Side-chain requirements of a minibinder for a uL15/eL18 domain

The starting design is a helical minibinder of 72 residues that lays its first and third helices against a eukaryotic large ribosomal subunit protein uL15/eL18 domain-containing protein. All structures here are computer models, and every effect on binding is predicted from them rather than measured.

Target sequence: MRYFHKLRNKFYCPIVNINKLWSLVPQDVKAKANKDSAPMIDVTQFGYFKVLGKGVLPQNQPMVVKAKLVSKAAEKKIKEAGGTVVLTA

Starting binder sequence: HHHMSLAEILEYIGRRTWRYAGRGDVRRARRVLLRLARHYWRTAPLDDDDRADMAETIELFLGLIDEVERHQ

Folding the sequences together gives this model.
Amino acid sequence: MRYFHKLRNKFYCPIVNINKLWSLVPQDVKAKANKDSAPMIDVTQFGYFKVLGKGVLPQNQPMVVKAKLVSKAAEKKIKEAGGTVVLTA
Amino acid sequence: HHHMSLAEILEYIGRRTWRYAGRGDVRRARRVLLRLARHYWRTAPLDDDDRADMAETIELFLGLIDEVERHQ
């Protein structure tokens, strides 16, 4: 096997910007979230692989963001909001 | 002509680059990648965050093409 499938997926990578992350959080989870309680969002469950740094995150609302790839700008903004990044396989 | 977001631009560049890289045509893959990157870098309405994200992703694609070349 020439790693063809894995290599294709690294070129062909659905992307989401940070400004859409909060909209992906289920409403019941949003209702319980606050500045001391970070919901987790796994963007791969919505078909996204990479997170880019375009936009702004909600003030005082940390999130744990799971993705295959996260840009440096996106990671910086996630951490500044009090959240963290977890990379998945 | 609607303006593409950076996400759409990078998804497009990735598809176009894969068209050649997946066949092992590393020279065309690099040529297409750099021509498209230069084009959108100059013409798209990119802010500083977009430019940083774009540069990072183009470097990733170049590294992937180098990986294809090493397997030839």

One part of the interface is largely nonpolar. The binder's Thr17, Trp18, Ala21, Phe61, Leu64 and Ile65 surround target Phe11, while its Ala7, Leu10 and Glu11 meet target Ile15. The other part is polar. Binder Asp47, Asp49 and Asp50 form salt bridges with target lysines, and binder Asp53 and Glu56 hydrogen-bond to the target backbone. Each candidate derives from the best design so far, called the parent.

1. When Glu56→Val is introduced into helix 3, predicted binding is greatly weakened. The glutamate lies against target Ser71 and Lys72 and hydrogen-bonds to the Lys72 backbone. A valine side chain cannot make that bond, a plausible cause, although the candidate has no reliable pose to inspect. The parent is retained.

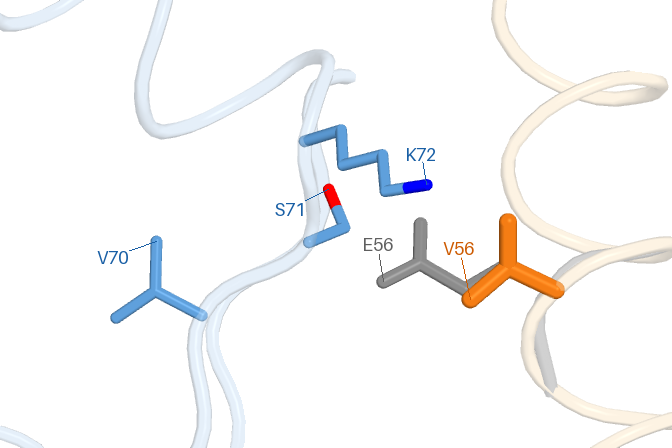
Glu56→Val is overlaid on the parent's pose, with the old side chain gray, the new one orange, and target Val70, Ser71 and Lys72 blue. Here and below, any dashes link polar atoms that lie close in one sampled model; the text follows the consensus of the predictions, so the two can differ.

2. In models of the complex, the Gly14→Glu candidate binds about as favorably as the parent. Glycine, in helix 1, only grazes target Phe11, whereas glutamate rests on the ring and pairs with target Arg8. Binder Glu67 also gains a salt bridge to target Lys10. These gains may be offset by packing lost elsewhere on target Phe11, Tyr12 and Ile15, and the mutation is not kept.

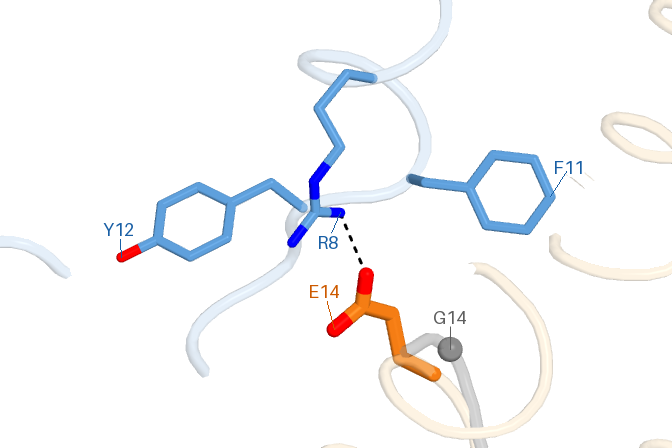
Gly14→Glu is shown with target Arg8, Phe11 and Tyr12.

3. The computed effect of Asp47→Ile on binding is negative. This loop aspartate forms a salt bridge with target Lys54, while isoleucine finds no lasting partner, and binder Asp50 stops packing against the same lysine. Charge pairing appears more useful here than nonpolar bulk, and Asp47 stays.

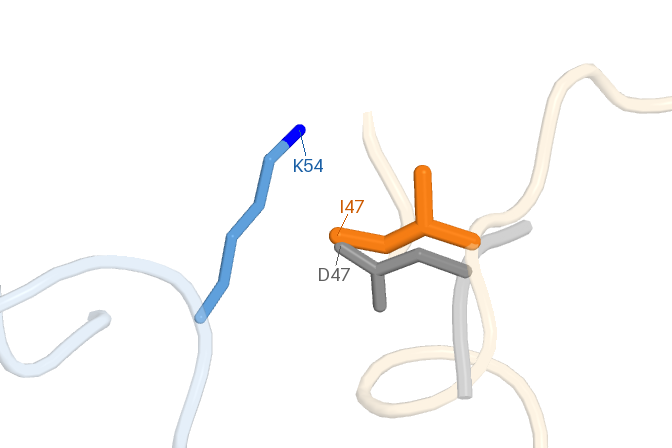
Asp47→Ile is shown with target Lys54.

4. The combination of Trp18→Tyr, Ala21→Leu and Phe61→Leu is predicted to be strongly destabilizing for binding. All three parent residues touch target Phe11, and the tryptophan also spans target Phe4, Leu7 and Arg8. Shrinking two aromatic side chains may undo this enclosure, but the candidate cannot be placed with confidence and no single mutation can be blamed. The set is discarded.

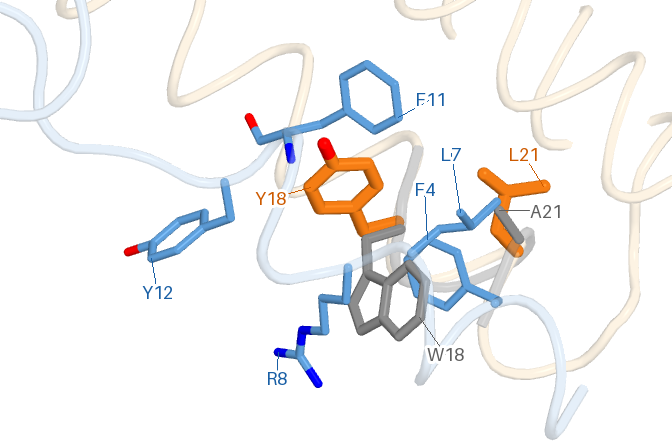
Trp18→Tyr and Ala21→Leu are shown with target Phe4, Leu7, Arg8, Phe11 and Tyr12.

5. With Leu10→Gln and Glu56→Leu, interaction with the target is expected to be heavily disfavored. The first puts a polar amide where helix 1 meets target Ile15, and the second removes the carboxylate that bonds to the backbone of target Lys72. No dependable pose emerges, as with valine at position 56, though either mutation could contribute. Neither is kept.

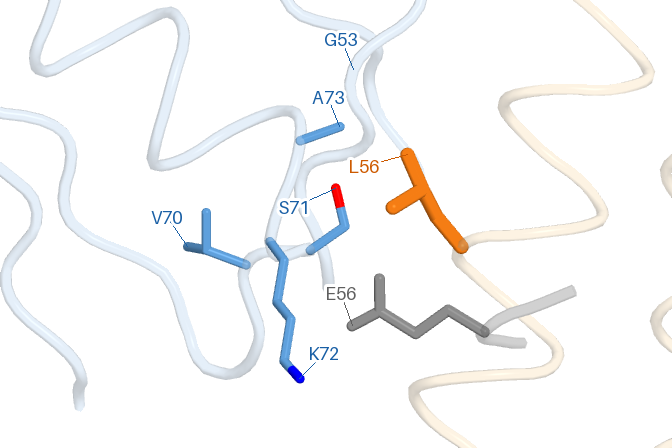
Glu56→Leu is shown with target Gly53, Ser71, Lys72 and Ala73.

6. One would expect the Glu11→Gln candidate to bind more tightly than the parent. The helix 1 glutamine preserves the hydrogen bond to the backbone of target Ile15, without glutamate's packing on Pro14 and Ile15. Binder Trp18 gains contact with target Tyr12, while binder Leu64 leaves target Leu7. The site may prefer an uncharged side chain, since the glutamate has no salt bridge to repay its removal from water. This candidate becomes the parent.

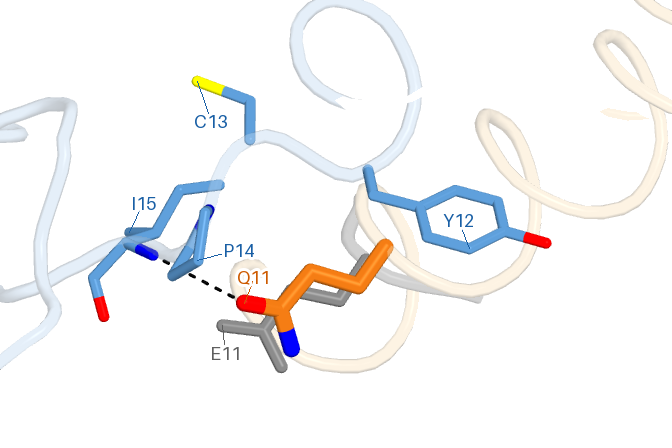
Glu11→Gln is shown with target Tyr12, Cys13, Pro14 and Ile15.

7. When Gln11→Thr is introduced into the new parent, modelled binding is much weaker. The bond to the backbone of target Ile15 disappears, and threonine merely brushes target Cys13. Its short, β-branched side chain probably lacks reach and suits a helix less well. Binder Leu64 regains target Leu7, evidently without compensating, and Gln11 is retained.

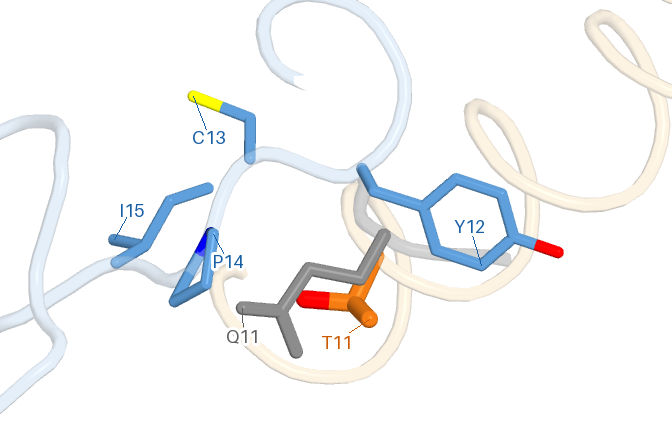
Gln11→Thr is shown with target Tyr12, Cys13, Pro14 and Ile15.

8. In the modelled complex, the candidate bearing Gly14→Leu, Glu56→Asp and Leu60→Ser binds less favorably than the parent. Leu14 settles on target Phe11, and Asp56 keeps the backbone bond to target Lys72 but no longer packs against that residue. Ser60 gives up leucine's contact with target Leu69. Elsewhere, helix 1 loses contacts with target Phe11 and Tyr12, while helix 3 gains others with Lys10 and Phe11. Lost packing may dominate, but the three effects cannot be separated, and none of the mutations is carried forward.

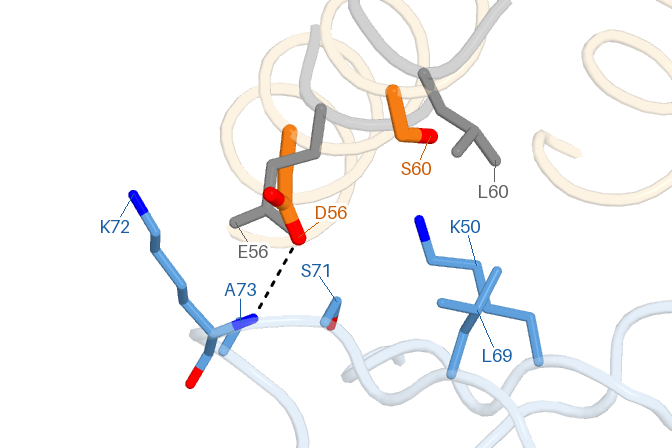
Glu56→Asp and Leu60→Ser are shown with target Lys50, Leu69, Ser71 and Lys72.

9. The joint effect of Gln11→Phe, Arg15→Met and Glu56→Phe on predicted binding is sharply negative. In the parent, positions 11 and 56 bond to the target backbone at Ile15 and Lys72, and Arg15 lies against target Tyr12. Phenyl rings can supply neither bond, which may explain why no convincing pose is found, although the individual contributions are unknown. The parent stands.

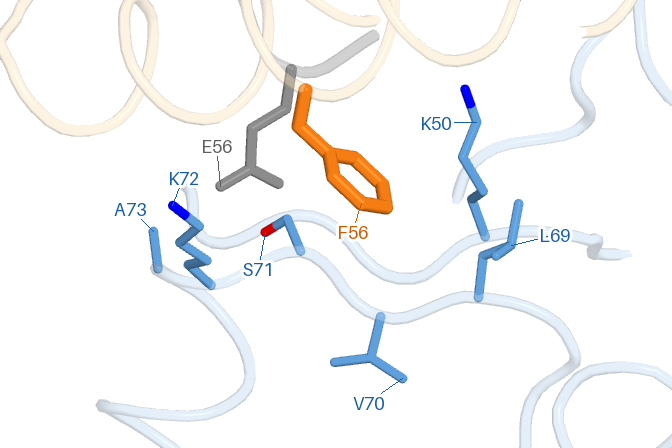
Glu56→Phe is shown with target Lys50, Leu69, Ser71 and Lys72.

10. The charge reversal Asp53→Lys is computed to be severely destabilizing for binding. This helix 3 aspartate rests on target Leu52 and hydrogen-bonds to target Ser71 and the Gly53 backbone. A lysine side chain cannot accept hydrogen bonds and brings positive charge to a lysine-rich surface. Both changes probably matter, though the candidate's placement is too uncertain to tell. Asp53 is retained.

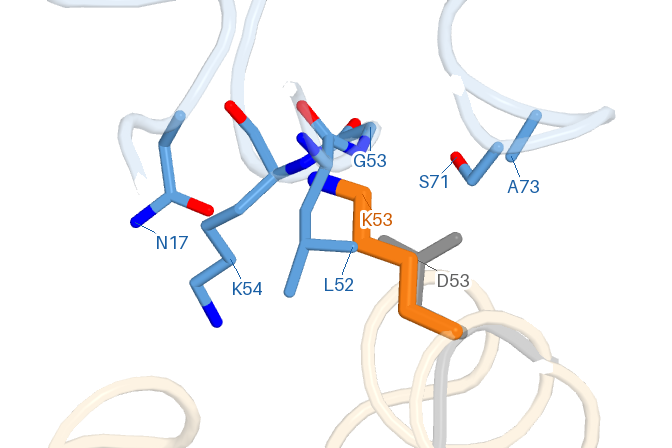
Asp53→Lys is overlaid on the parent's pose beside target Leu52, Gly53, Lys54 and Ser71.

11. With Ala55→Pro and Thr57→Gln, both in helix 3, interaction with the target is predicted to be favored. The longer Gln57 keeps threonine's hydrogen bond to target Lys50 and adds packing against Lys50 and Leu52. Binder Asp49 gains contact with target Lys54 and a bond to the Gly55 backbone, while binder Leu6 leaves target Leu52 and binder Gln11 loses its backbone bond. Position 55 makes no persistent contact in either form, yet proline could alter the helix geometry, so glutamine cannot be credited alone. Both mutations pass into the parent.

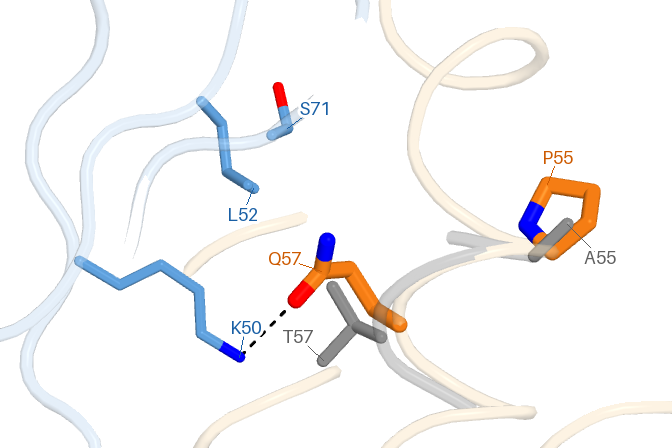
Thr57→Gln and Ala55→Pro are shown with target Lys50, Leu52 and Ser71.

12. One would expect the Leu60→Gln candidate to bind about as tightly as the parent. The leucine now only skims target Lys50, whereas glutamine hydrogen-bonds to it. Such a bond may be worth little more than the bonds to water it replaces. Leu60 stays.

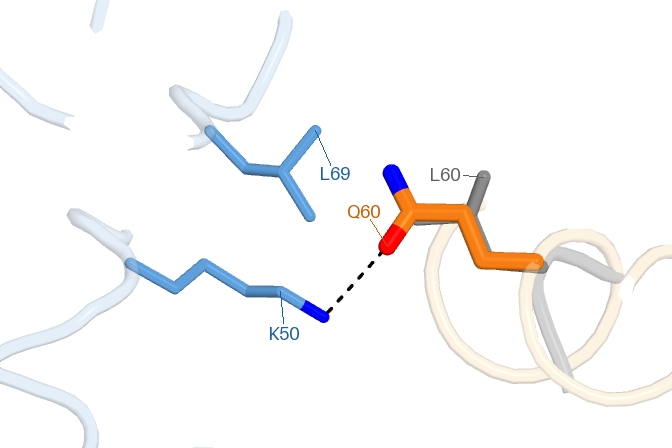
Leu60→Gln is shown with target Lys50 and Leu69.

13. When Thr17→Val is introduced into helix 1, predicted binding is essentially unchanged. The two side chains have nearly the same shape and both sit against target Phe11, suggesting that the hydroxyl matters little. The parent keeps threonine.

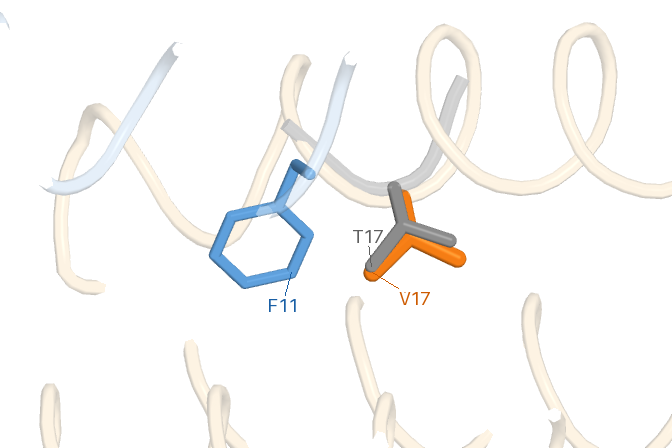
Thr17→Val is shown with target Phe11.

14. In the models, the Ala21→Leu candidate binds roughly as favorably as the parent and is not adopted. Either residue touches target Phe11, and with leucine present binder Val68 loses contact with target Leu7. This tolerance points toward the aromatic replacements, or the combination, as the difficulty in candidate 4, although the parent has since changed.

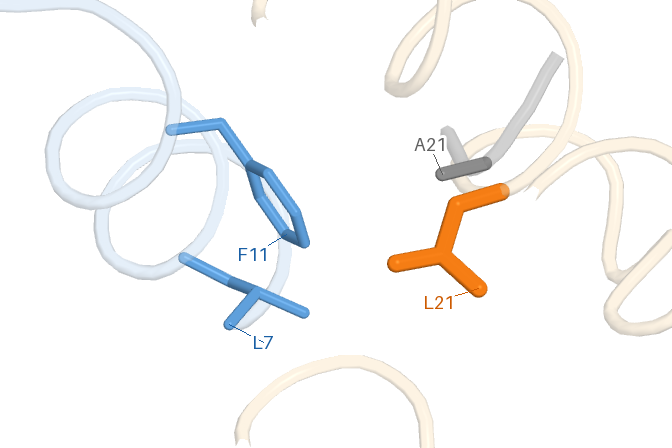
Ala21→Leu is shown with target Leu7 and Phe11.

15. The predicted effect of Glu67→Asp on binding is about neutral. Glutamate, late in helix 3, hydrogen-bonds to target Tyr3, which the shorter aspartate scarcely reaches. This peripheral bond seems to contribute little, and the parent is unchanged.

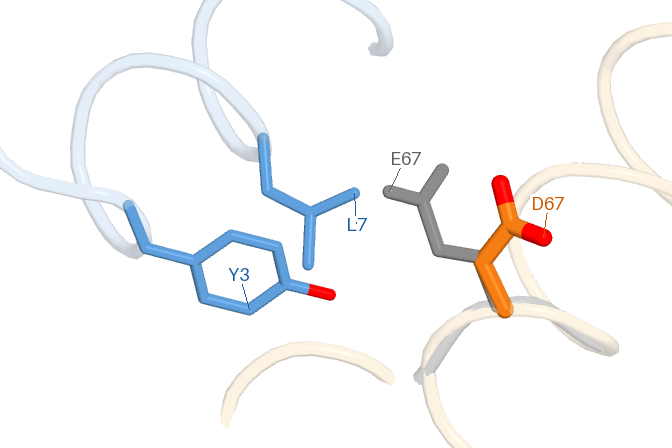
Glu67→Asp is shown with target Tyr3 and Leu7.

16. Together, Leu10→Ile, Gln11→Leu and Leu64→Lys are computed to be stabilizing for binding. Ile10 loosens the contact with target Ile15, but Leu11 lies against target Tyr12 and Pro14, where the parent's glutamine makes only glancing contacts. Lys64 preserves packing on target Lys10 and Phe11 and adds a hydrogen bond to the Lys10 backbone, as suits a long aliphatic chain tipped with an amine. Binder Leu6 returns to target Leu52, and binder Trp18 exchanges target Phe4 and Tyr12 for Asn9 and Lys10. The gain cannot be assigned to one mutation, and all three are kept.

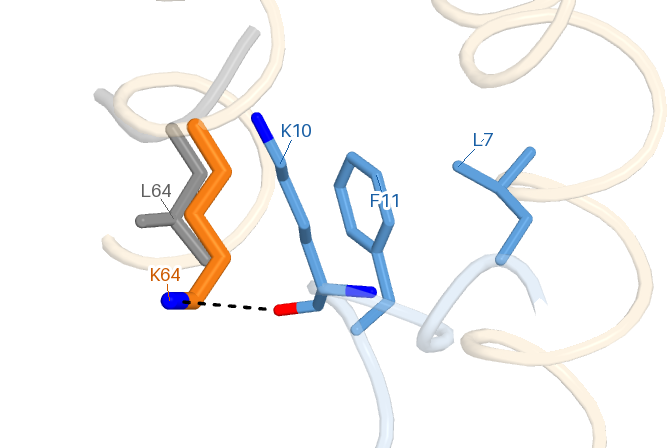
Leu64→Lys is shown with target Leu7, Lys10 and Phe11.

Candidate 16 is the best design overall, differing from the start by Leu10→Ile, Glu11→Leu, Ala55→Pro, Thr57→Gln and Leu64→Lys. Its predicted binding is far better than that of the starting design, and its interface is modelled with confidence.

Final binder sequence: HHHMSLAEIILYIGRRTWRYAGRGDVRRARRVLLRLARHYWRTAPLDDDDRADMPEQIELFLGKIDEVERHQ

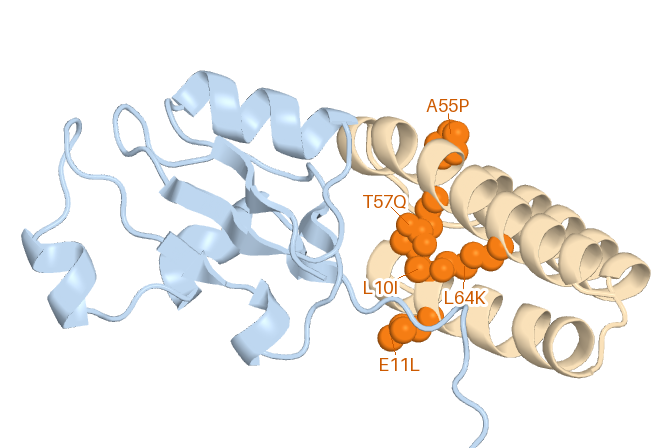
The final complex is shown with the target pale blue, the binder pale orange, and side chains that differ from the start as orange spheres.

On the target's lysine-rich surface, the predictions favor acidic binder residues: Asp47 and Asp50 facing target Lys54, Asp49 facing Lys77, and Asp53 and Glu56 accepting backbone hydrogen bonds from Gly53 and Lys72. Around target Phe11 they favor a largely nonpolar enclosure that includes binder Trp18, Phe61 and Ile65, with some latitude at positions 17 and 21. Binder position 11 appears best served by an uncharged side chain with enough reach, such as glutamine or leucine. Long side chains that both pack and hydrogen-bond seem to suit positions 57 and 64, although these, like Leu11, are supported only in combination. An extra polar contact from position 14 or 60 brings no clear predicted gain. The models argue against threonine at 11, a positive charge at 53, hydrophobic replacements at 47 or 56, and remodelling several residues around target Phe11 at once.